Student: How does a helical minibinder hold on to a patch of beta sheet where greasy side chains lie among charged and polar ones? The target is an RNase H type-1 domain-containing protein from Lactobacillaceae.

Target sequence: MIRLYCDAARQQHSGVSTAGAIVIVNKQQQQFKTTLGPLPDNHAAEFTALLWILQQLSLQDAMLTIYVDSKIVADSLNKQYAKHYQAYVDDIWLILNQVKFVSIEWISEKENLGAHHLALQMLHQKNKS

Starting binder, 91 residues: NNMTIGEMQVEITAKVERAFRLLAEIEELAAELGEPMDGEAQTALGAVERIKKDFEANPDNAPVLEKDILALVEFIEILKEEYEEARAAAQ

A model of the two together, with the target as the first chain:
């Protein structure tokens, strides 16, 4: 069982975005963070962050739970449909189709603080350069 | 694989029933911990209901549905073990 928490941070004026993720396997966590570049809105940043972390993992025949604090992201993935974000949904499901079972869970921001903090750390690092 | 479509249909019926029993046990374990069933268990319940509905509508899709319900029962069994561990830790 793999449990994945994912979030993004985005500067409104520049669109510069970053991602943070926590991956839990056998009660041990790994922390991930990266830059995503400029993105048009917060939802695009959150979809891109999730696509990025899924590309980092070995998911063949895995049992996976995805935790996100964006209801639009969770709902779009569960429906496999998004009016404005369909390309992201399709790219993510291309990866998710290799797992044995996936659960996509919407959680509160308070339950996702670890992933959020990692994204903010990366964003603050980029601002100092 | 050696299973006929008819054998897969019997297995789907049995696994759907097992999945519902396991989820009922999880609901009882969650109640003993003073909590509702979590999101993973609720998602699993919805998935079992969808497989049952799809099977009733098209039993000839048994090869796809048998694979799906097998994976889902395994996921629910992992969840039940975690609830049992949480109950043991709370005692």
């Amino acid at each position: 069982m793999i449990r994945l928490y994912c979030d993004a941070a985005r500067q409104q004026h520049s669109g510069v975005s970053t991602a943070g993720a926590i991956v839990i396997v056998n009660k041990q966590q790994q922390q991930f963070k990266t830059t995503l570049g400029p993105l048009p809105d917060n939802h695009a940043a959150e979809f891109t962050a999730l696509l990025w972390i899924l590309q980092q993992l070995s998911l063949q025949d895995a049992m996976l739970t995805i935790y996100v604090d964006s209801k639009i992201v969770a709902d779009s993935l569960n429906k496999q449909y998004a009016k404005h974000y369909q390309a992201y949904v399709d790219d993510i499901w291309l990866i998710l189709n290799q797992v044995k079972f996936v659960s996509i869970e919407w959680i509160s921001e308070k339950e996702n603080l670890g992933a959020h903090h990692l994204a903010l750390q990366m964003l603050h690092q980029k601002n100092k350069s | 694989n050696n299973m006929t479509i008819g054998e897969m249909q019997v297995e789907i019926t049995a696994k759907v029933e097992r999945a519902f029993r396991l989820l009922a046990e999880i609901e009882e374990l969650a109640a003993e911990l003073g909590e509702p069933m979590d999101g993973e268990a609720q998602t699993a319940l919805g998935a079992v209901e969808r497989i049952k509905k799809d099977f009733e509508a098209n039993p000839d899709n048994a090869p796809v549905l048998e694979k799906d319900i097998l994976a889902l029962v395994e996921f629910i069994e992992i969840l039940k073990e975690e609830y049992e561990e949480a109950r043991a830790a709370a005692q």

Tutor: It has to cover the nonpolar groups while finding partners for the polar ones. All structures and outcomes here are computed, not measured.

The target offers nonpolar M1, M63 and F101, positive R3, K27 and K100, and polar T65, Y67, S103 and E105. The binder's helix 2 brings E40 and T43 to the polar group, with E40 also pairing with R3. Helix 3 lays F75 across the nonpolar patch, flanked by L72 and I78, while E74, E82 and E85 form salt bridges to K100, R3 and K27, respectively. Each step makes replacements in the binder and is compared with the working design, the best so far.

Student: What happens with E40D, E74H, F75M and E82P?

Tutor: The variant scores far below the starting design. It cannot be placed reliably on the target, so its contacts are unknown. E40, E74 and E82 all made salt bridges and F75 covered the nonpolar patch, while proline tends to disrupt a helix. Any of these changes could contribute.

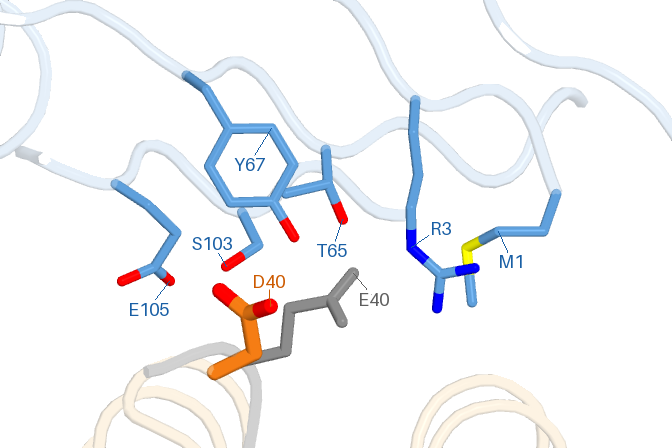
E40D on the earlier pose near target R3, T65 and Y67, with the old side chain gray, the new one orange and target residues blue. Dashes in these pictures mark polar contacts in a single prediction; the text follows the consensus of the predictions, so the two can differ.

Student: And L72A alone?

Tutor: That is a predicted gain, and it joins the working design. Alanine still rests against target F101, as leucine did, and binder A47 on helix 2 now meets that ring too. The smaller side chain may let F101 settle between the two helices.

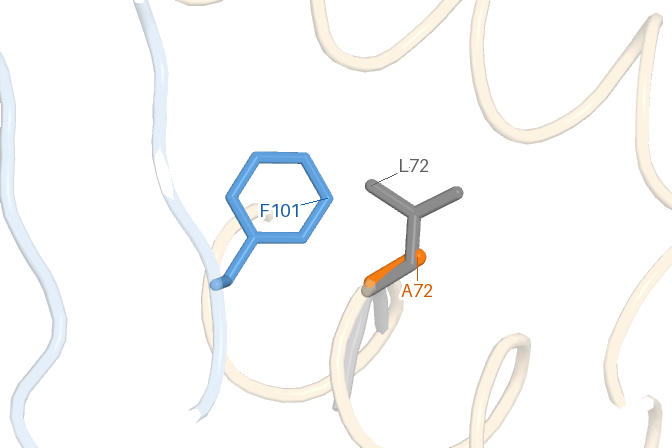
L72A beside target F101.

Student: Next are A71M, A72V, I78S and E85R.

Tutor: The modelled interaction gets much weaker. Binder M71 and V72 both reach target M63 and F101, but the binder shifts, losing the hydrogen bonds from E40 to T65 and from T43 to E105. New contacts, including one from the G39 backbone to target Y67, apparently do not compensate. S78 gives up isoleucine's contact with M1, and R85 puts a positive charge near target K27.

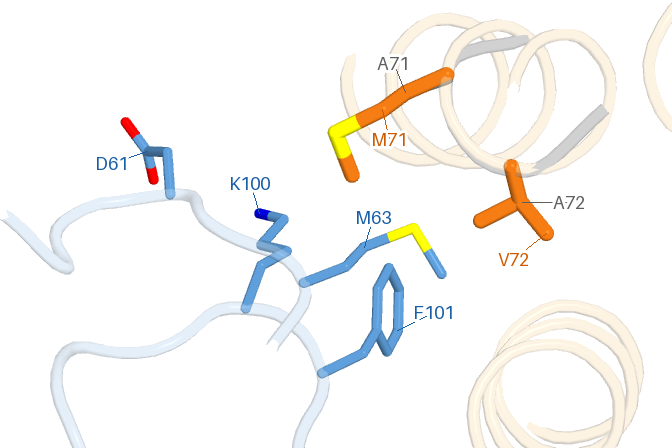
A71M and A72V near target M63, K100 and F101, with the old binder laid onto the new pose.

Student: How about A44F, A71E, E74Y and E82D?

Tutor: The calculation strongly disfavors them, and no dependable arrangement emerges. Binder A44 only grazed target F101 and A71 lay against K100, so larger residues might crowd there. Tyrosine also removes the charge that paired with K100, and aspartate shortens the reach toward R3.

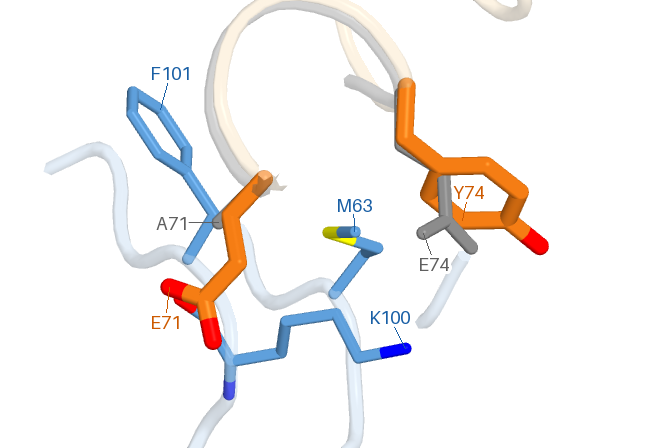
A71E and E74Y on the earlier pose, near target M63, K100 and F101.

Student: What of A71V, E74R, F75M and L79I?

Tutor: This set is far inferior by the score, with the binder's position uncertain. Arginine puts a positive charge where glutamate paired with target K100, and methionine replaces the flat ring over M1, M63 and F101. Both are plausible costs, though neither is separated from the changes beside K100 at 71 and at the interface's fringe at 79.

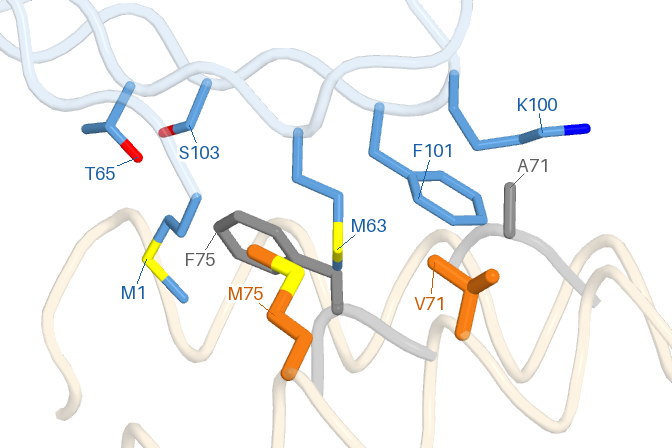
F75M and A71V near target M1, M63, K100 and F101.

Student: Does L70V make a difference?

Tutor: The score is about level, so leucine stays. Although this position is on helix 3, neither side chain keeps in touch with the target.

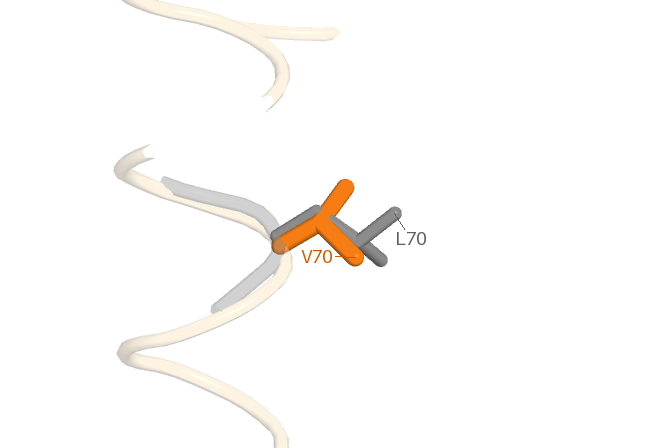
L70V, with no target residue close enough to draw.

Student: What about G39A, T43N, E74G and F75L?

Tutor: They bring a large predicted loss and leave no trustworthy complex to inspect. Binder G39 skimmed target E105, while T43 hydrogen-bonded to it and lay against S103. Glycine at 74 cannot pair with K100, and leucine offers less surface than phenylalanine, so both helices may lose their hold.

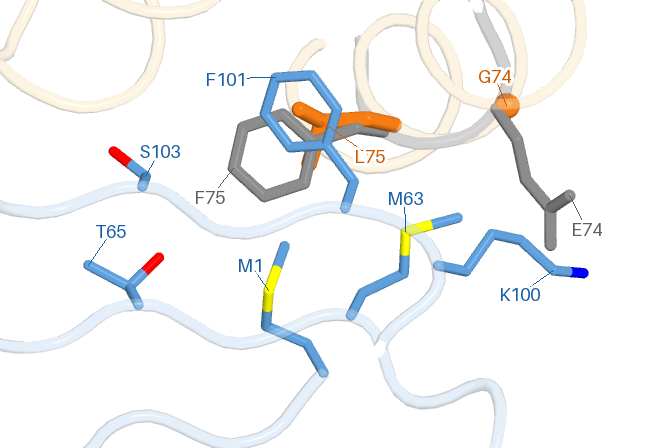
F75L and E74G on the earlier pose, near target M1, M63, K100 and F101.

Student: And D68K, A71G, E74D and I78V?

Tutor: This variant is superior by the score, and all four replacements enter the working design. Binder D74 keeps the salt bridge to target K100 and rests against that lysine, where glutamate rested against M63. G71 only brushes M63, K100 and F101, V78 retains the contact with M1, and position 68 has no lasting contact before or after. Shorter side chains may let helix 3 sit more comfortably, but no single replacement can take the credit.

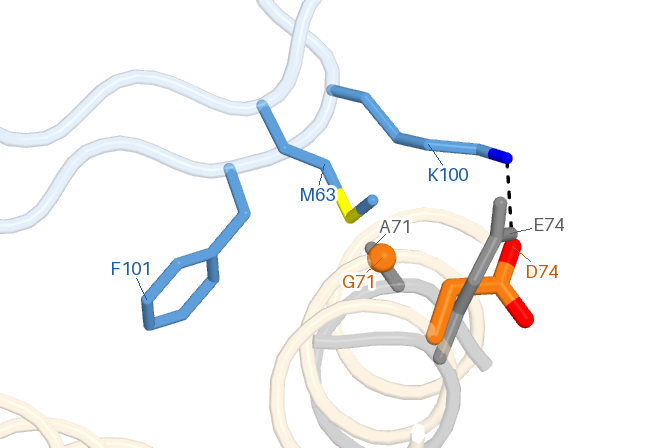
E74D and A71G near target M63, K100 and F101.

Student: What does V10K do?

Tutor: The modelled interaction is essentially unchanged, and valine remains. This helix 1 position does not engage the target with either residue.

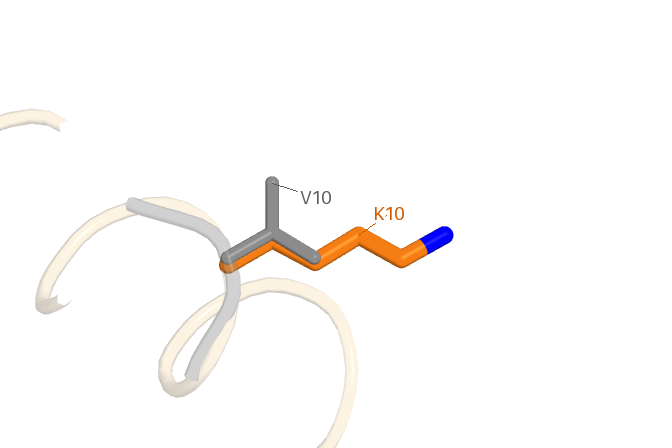
V10K, with no target residue near enough to show.

Student: Then A44S, F75L, L79K and E85D?

Tutor: Together they score far below the working design. Binder L75 still meets target M1 and F101 but no longer M63. K79 brings a positive charge close to R3, which leucine merely grazed, and the shorter D85 loses the salt bridge to K27. S44 brushes F101 much as alanine did. Poorer coverage and poorer charge matching probably both matter.

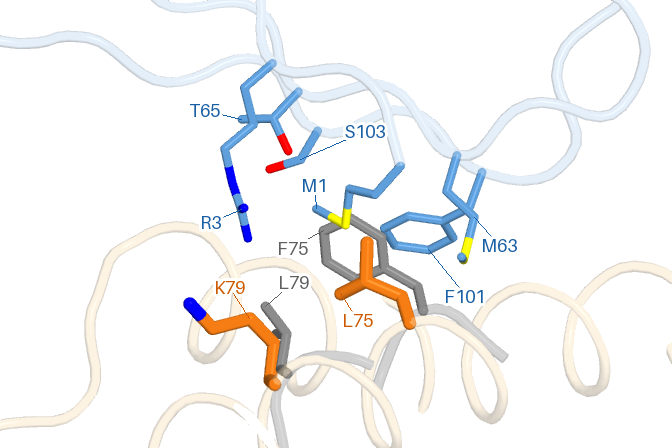
F75L and L79K near target M1, R3, M63 and F101.

Student: How do G39H, A44I, A72F and V78F fare?

Tutor: They are heavily disfavored by the calculation, which finds no clear placement for the binder. All four add bulk where small residues faced the target: 39 by E105, 44 and 72 by F101, and 78 by M1. Crowding is a reasonable inference, even for nonpolar groups facing a nonpolar patch.

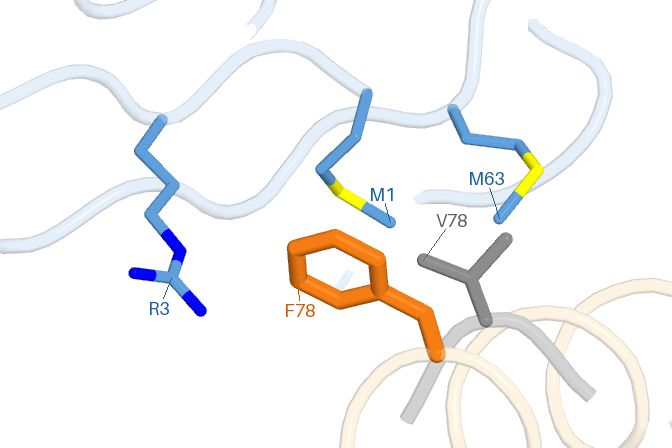
V78F near target M1, R3 and M63.

Student: And E84Q?

Tutor: It scores about the same and is not kept. Unlike its neighbor E85, binder E84 has no regular target partner, and glutamine finds none either.

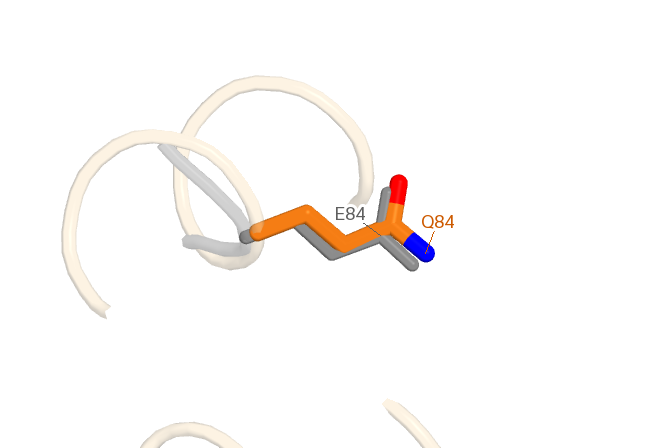
E84Q, with no target residue within drawing range.

Student: What follows from E40D, T43N, A72T and L79V?

Tutor: A large predicted loss. In the working design, E40 pairs with target R3 and hydrogen-bonds to T65 and Y67. Aspartate keeps R3 and Y67 but loses T65. Binder N43 bonds to Y67 and touches E105, giving up threonine's hydrogen bond to E105 and its contact with S103. T72 still meets F101, and V79 grazes M1 but no longer R3. The altered polar network may be responsible, suggesting that length and shape matter as well as charge.

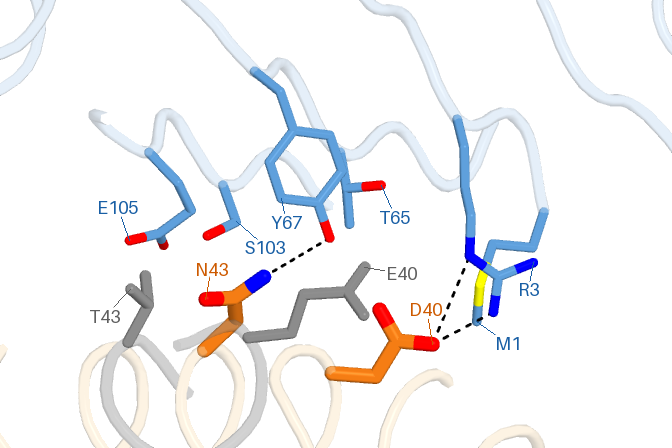
E40D and T43N near target R3, T65, Y67, S103 and E105.

Student: What about T13P?

Tutor: There is no appreciable change in the score, and threonine stays. Neither residue makes a lasting target contact. Proline could still strain helix 1, so this result says little about folding stability.

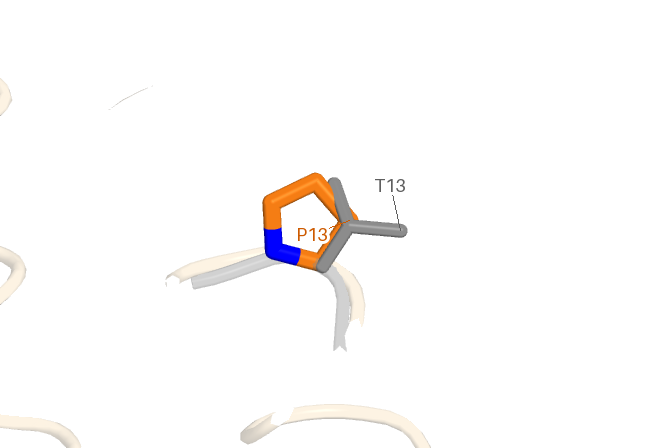
T13P, with no target residue close enough to appear.

Student: And G71M by itself?

Tutor: The modelled interaction becomes much weaker. Glycine lightly touched target M63, K100 and F101, whereas methionine leans on K100 alone. Here the cost belongs to one replacement. The likely reason is that helix 3 passes close to the target and leaves little room for a long side chain, which fits the poor showing of the earlier sets that enlarged A71.

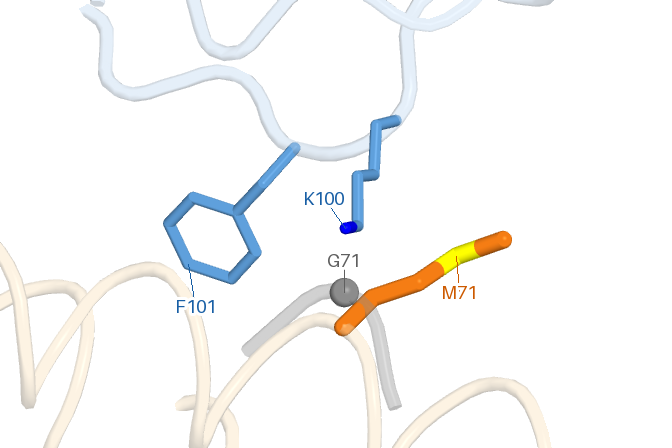
G71M beside target K100 and F101.

Student: What happens with A47K, G71W, A72V and E82Y?

Tutor: That combination is far inferior by the score, and its binding geometry is unresolved. Binder A47, G71 and A72 all bordered target F101, and each grows, with lysine also adding charge beside the ring. Tyrosine cannot reproduce the salt bridge from E82 to R3. Crowding and lost attraction are both possible causes.

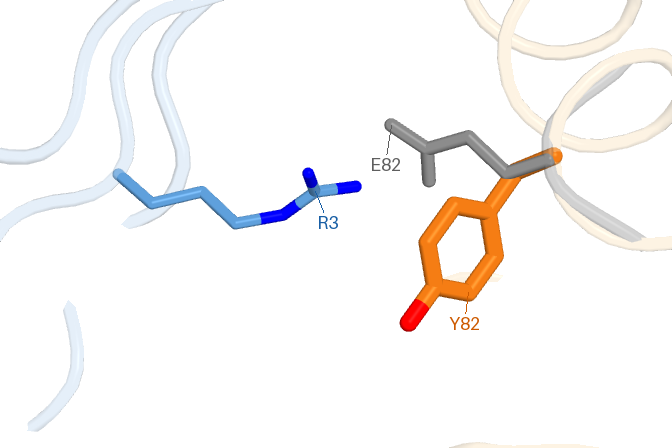
E82Y on the earlier pose, beside target R3.

Student: How does D38S compare?

Tutor: It is roughly neutral in the calculation, so aspartate is retained. The position lies in the loop before helix 2, and neither residue holds a contact with the target.

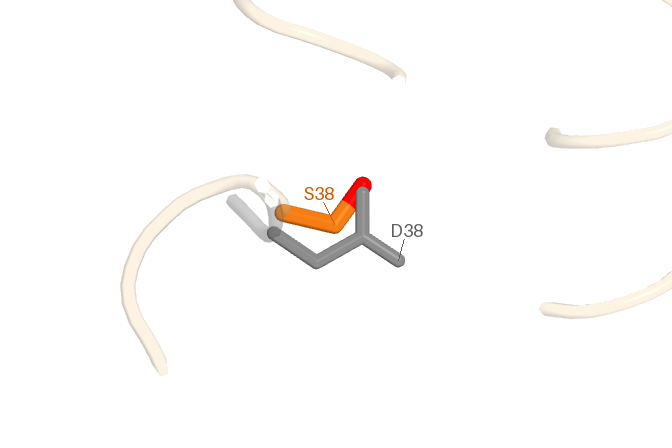
D38S, with no target residue nearby to draw.

Student: And G39Y, A44Q, A47Y and D74E?

Tutor: The variant scores far below the working design, without a credible placement on the target. Larger residues replace G39 near target E105, and A44 and A47 near F101. Glutamate at 74 already paired with K100 in the starting design, so added bulk on helix 2 is the likelier cause, though this step cannot separate the two.

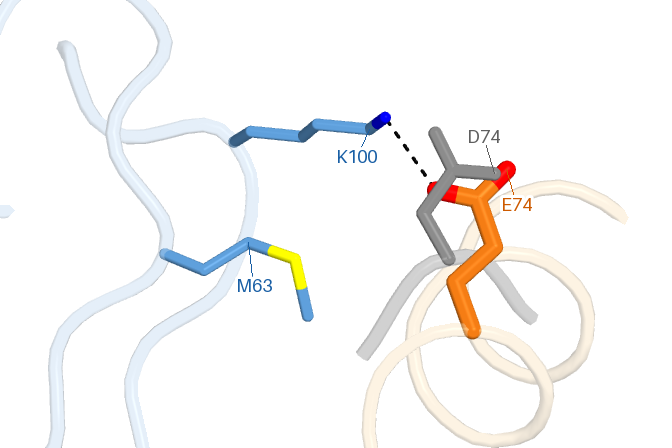
D74E near target M63 and K100.

Student: Which design comes out best overall?

Tutor: The one carrying L72A together with D68K, A71G, E74D and I78V. It is far superior to the start by the score, and its interface is predicted with confidence.

Final binder: NNMTIGEMQVEITAKVERAFRLLAEIEELAAELGEPMDGEAQTALGAVERIKKDFEANPDNAPVLEKKILGAVDFIEVLKEEYEEARAAAQ

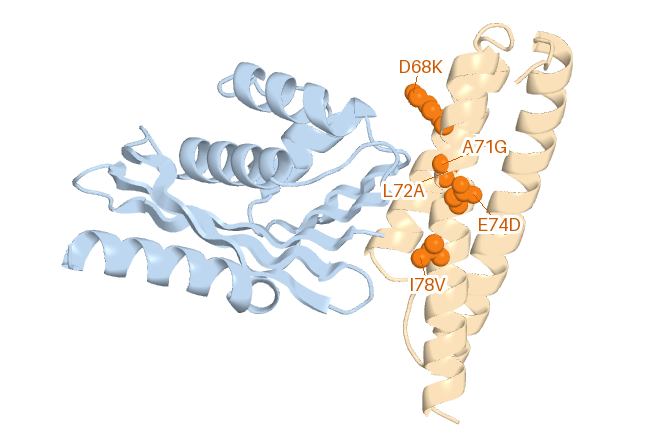
The final complex, with the target pale blue, the binder pale orange and side chains that differ from the start as orange spheres.

Student: So what does this target want from a binder?

Tutor: The predictions favor an aromatic center with small neighbors. Binder F75 spans target M1, M63 and F101, alanines at 47 and 72 flank F101, and V78 covers M1. Glycine at 71 appears to leave room near K100.

Around that center they favor acids facing the target's positive groups: E40 and E82 for R3, D74 for K100, and E85 for K27. E40 also hydrogen-bonds to T65 and Y67, while the small polar T43 rests against S103 and bonds to E105.

They disfavor sets that add bulk at binder positions 39, 44, 47, 71 and 72, replace the ring at 75, shorten E40, E82 or E85, or put positive charges facing R3, K27 or K100. Most of those lessons come from grouped replacements. The clearest single-position evidence favors alanine over leucine at 72 and glycine over methionine at 71.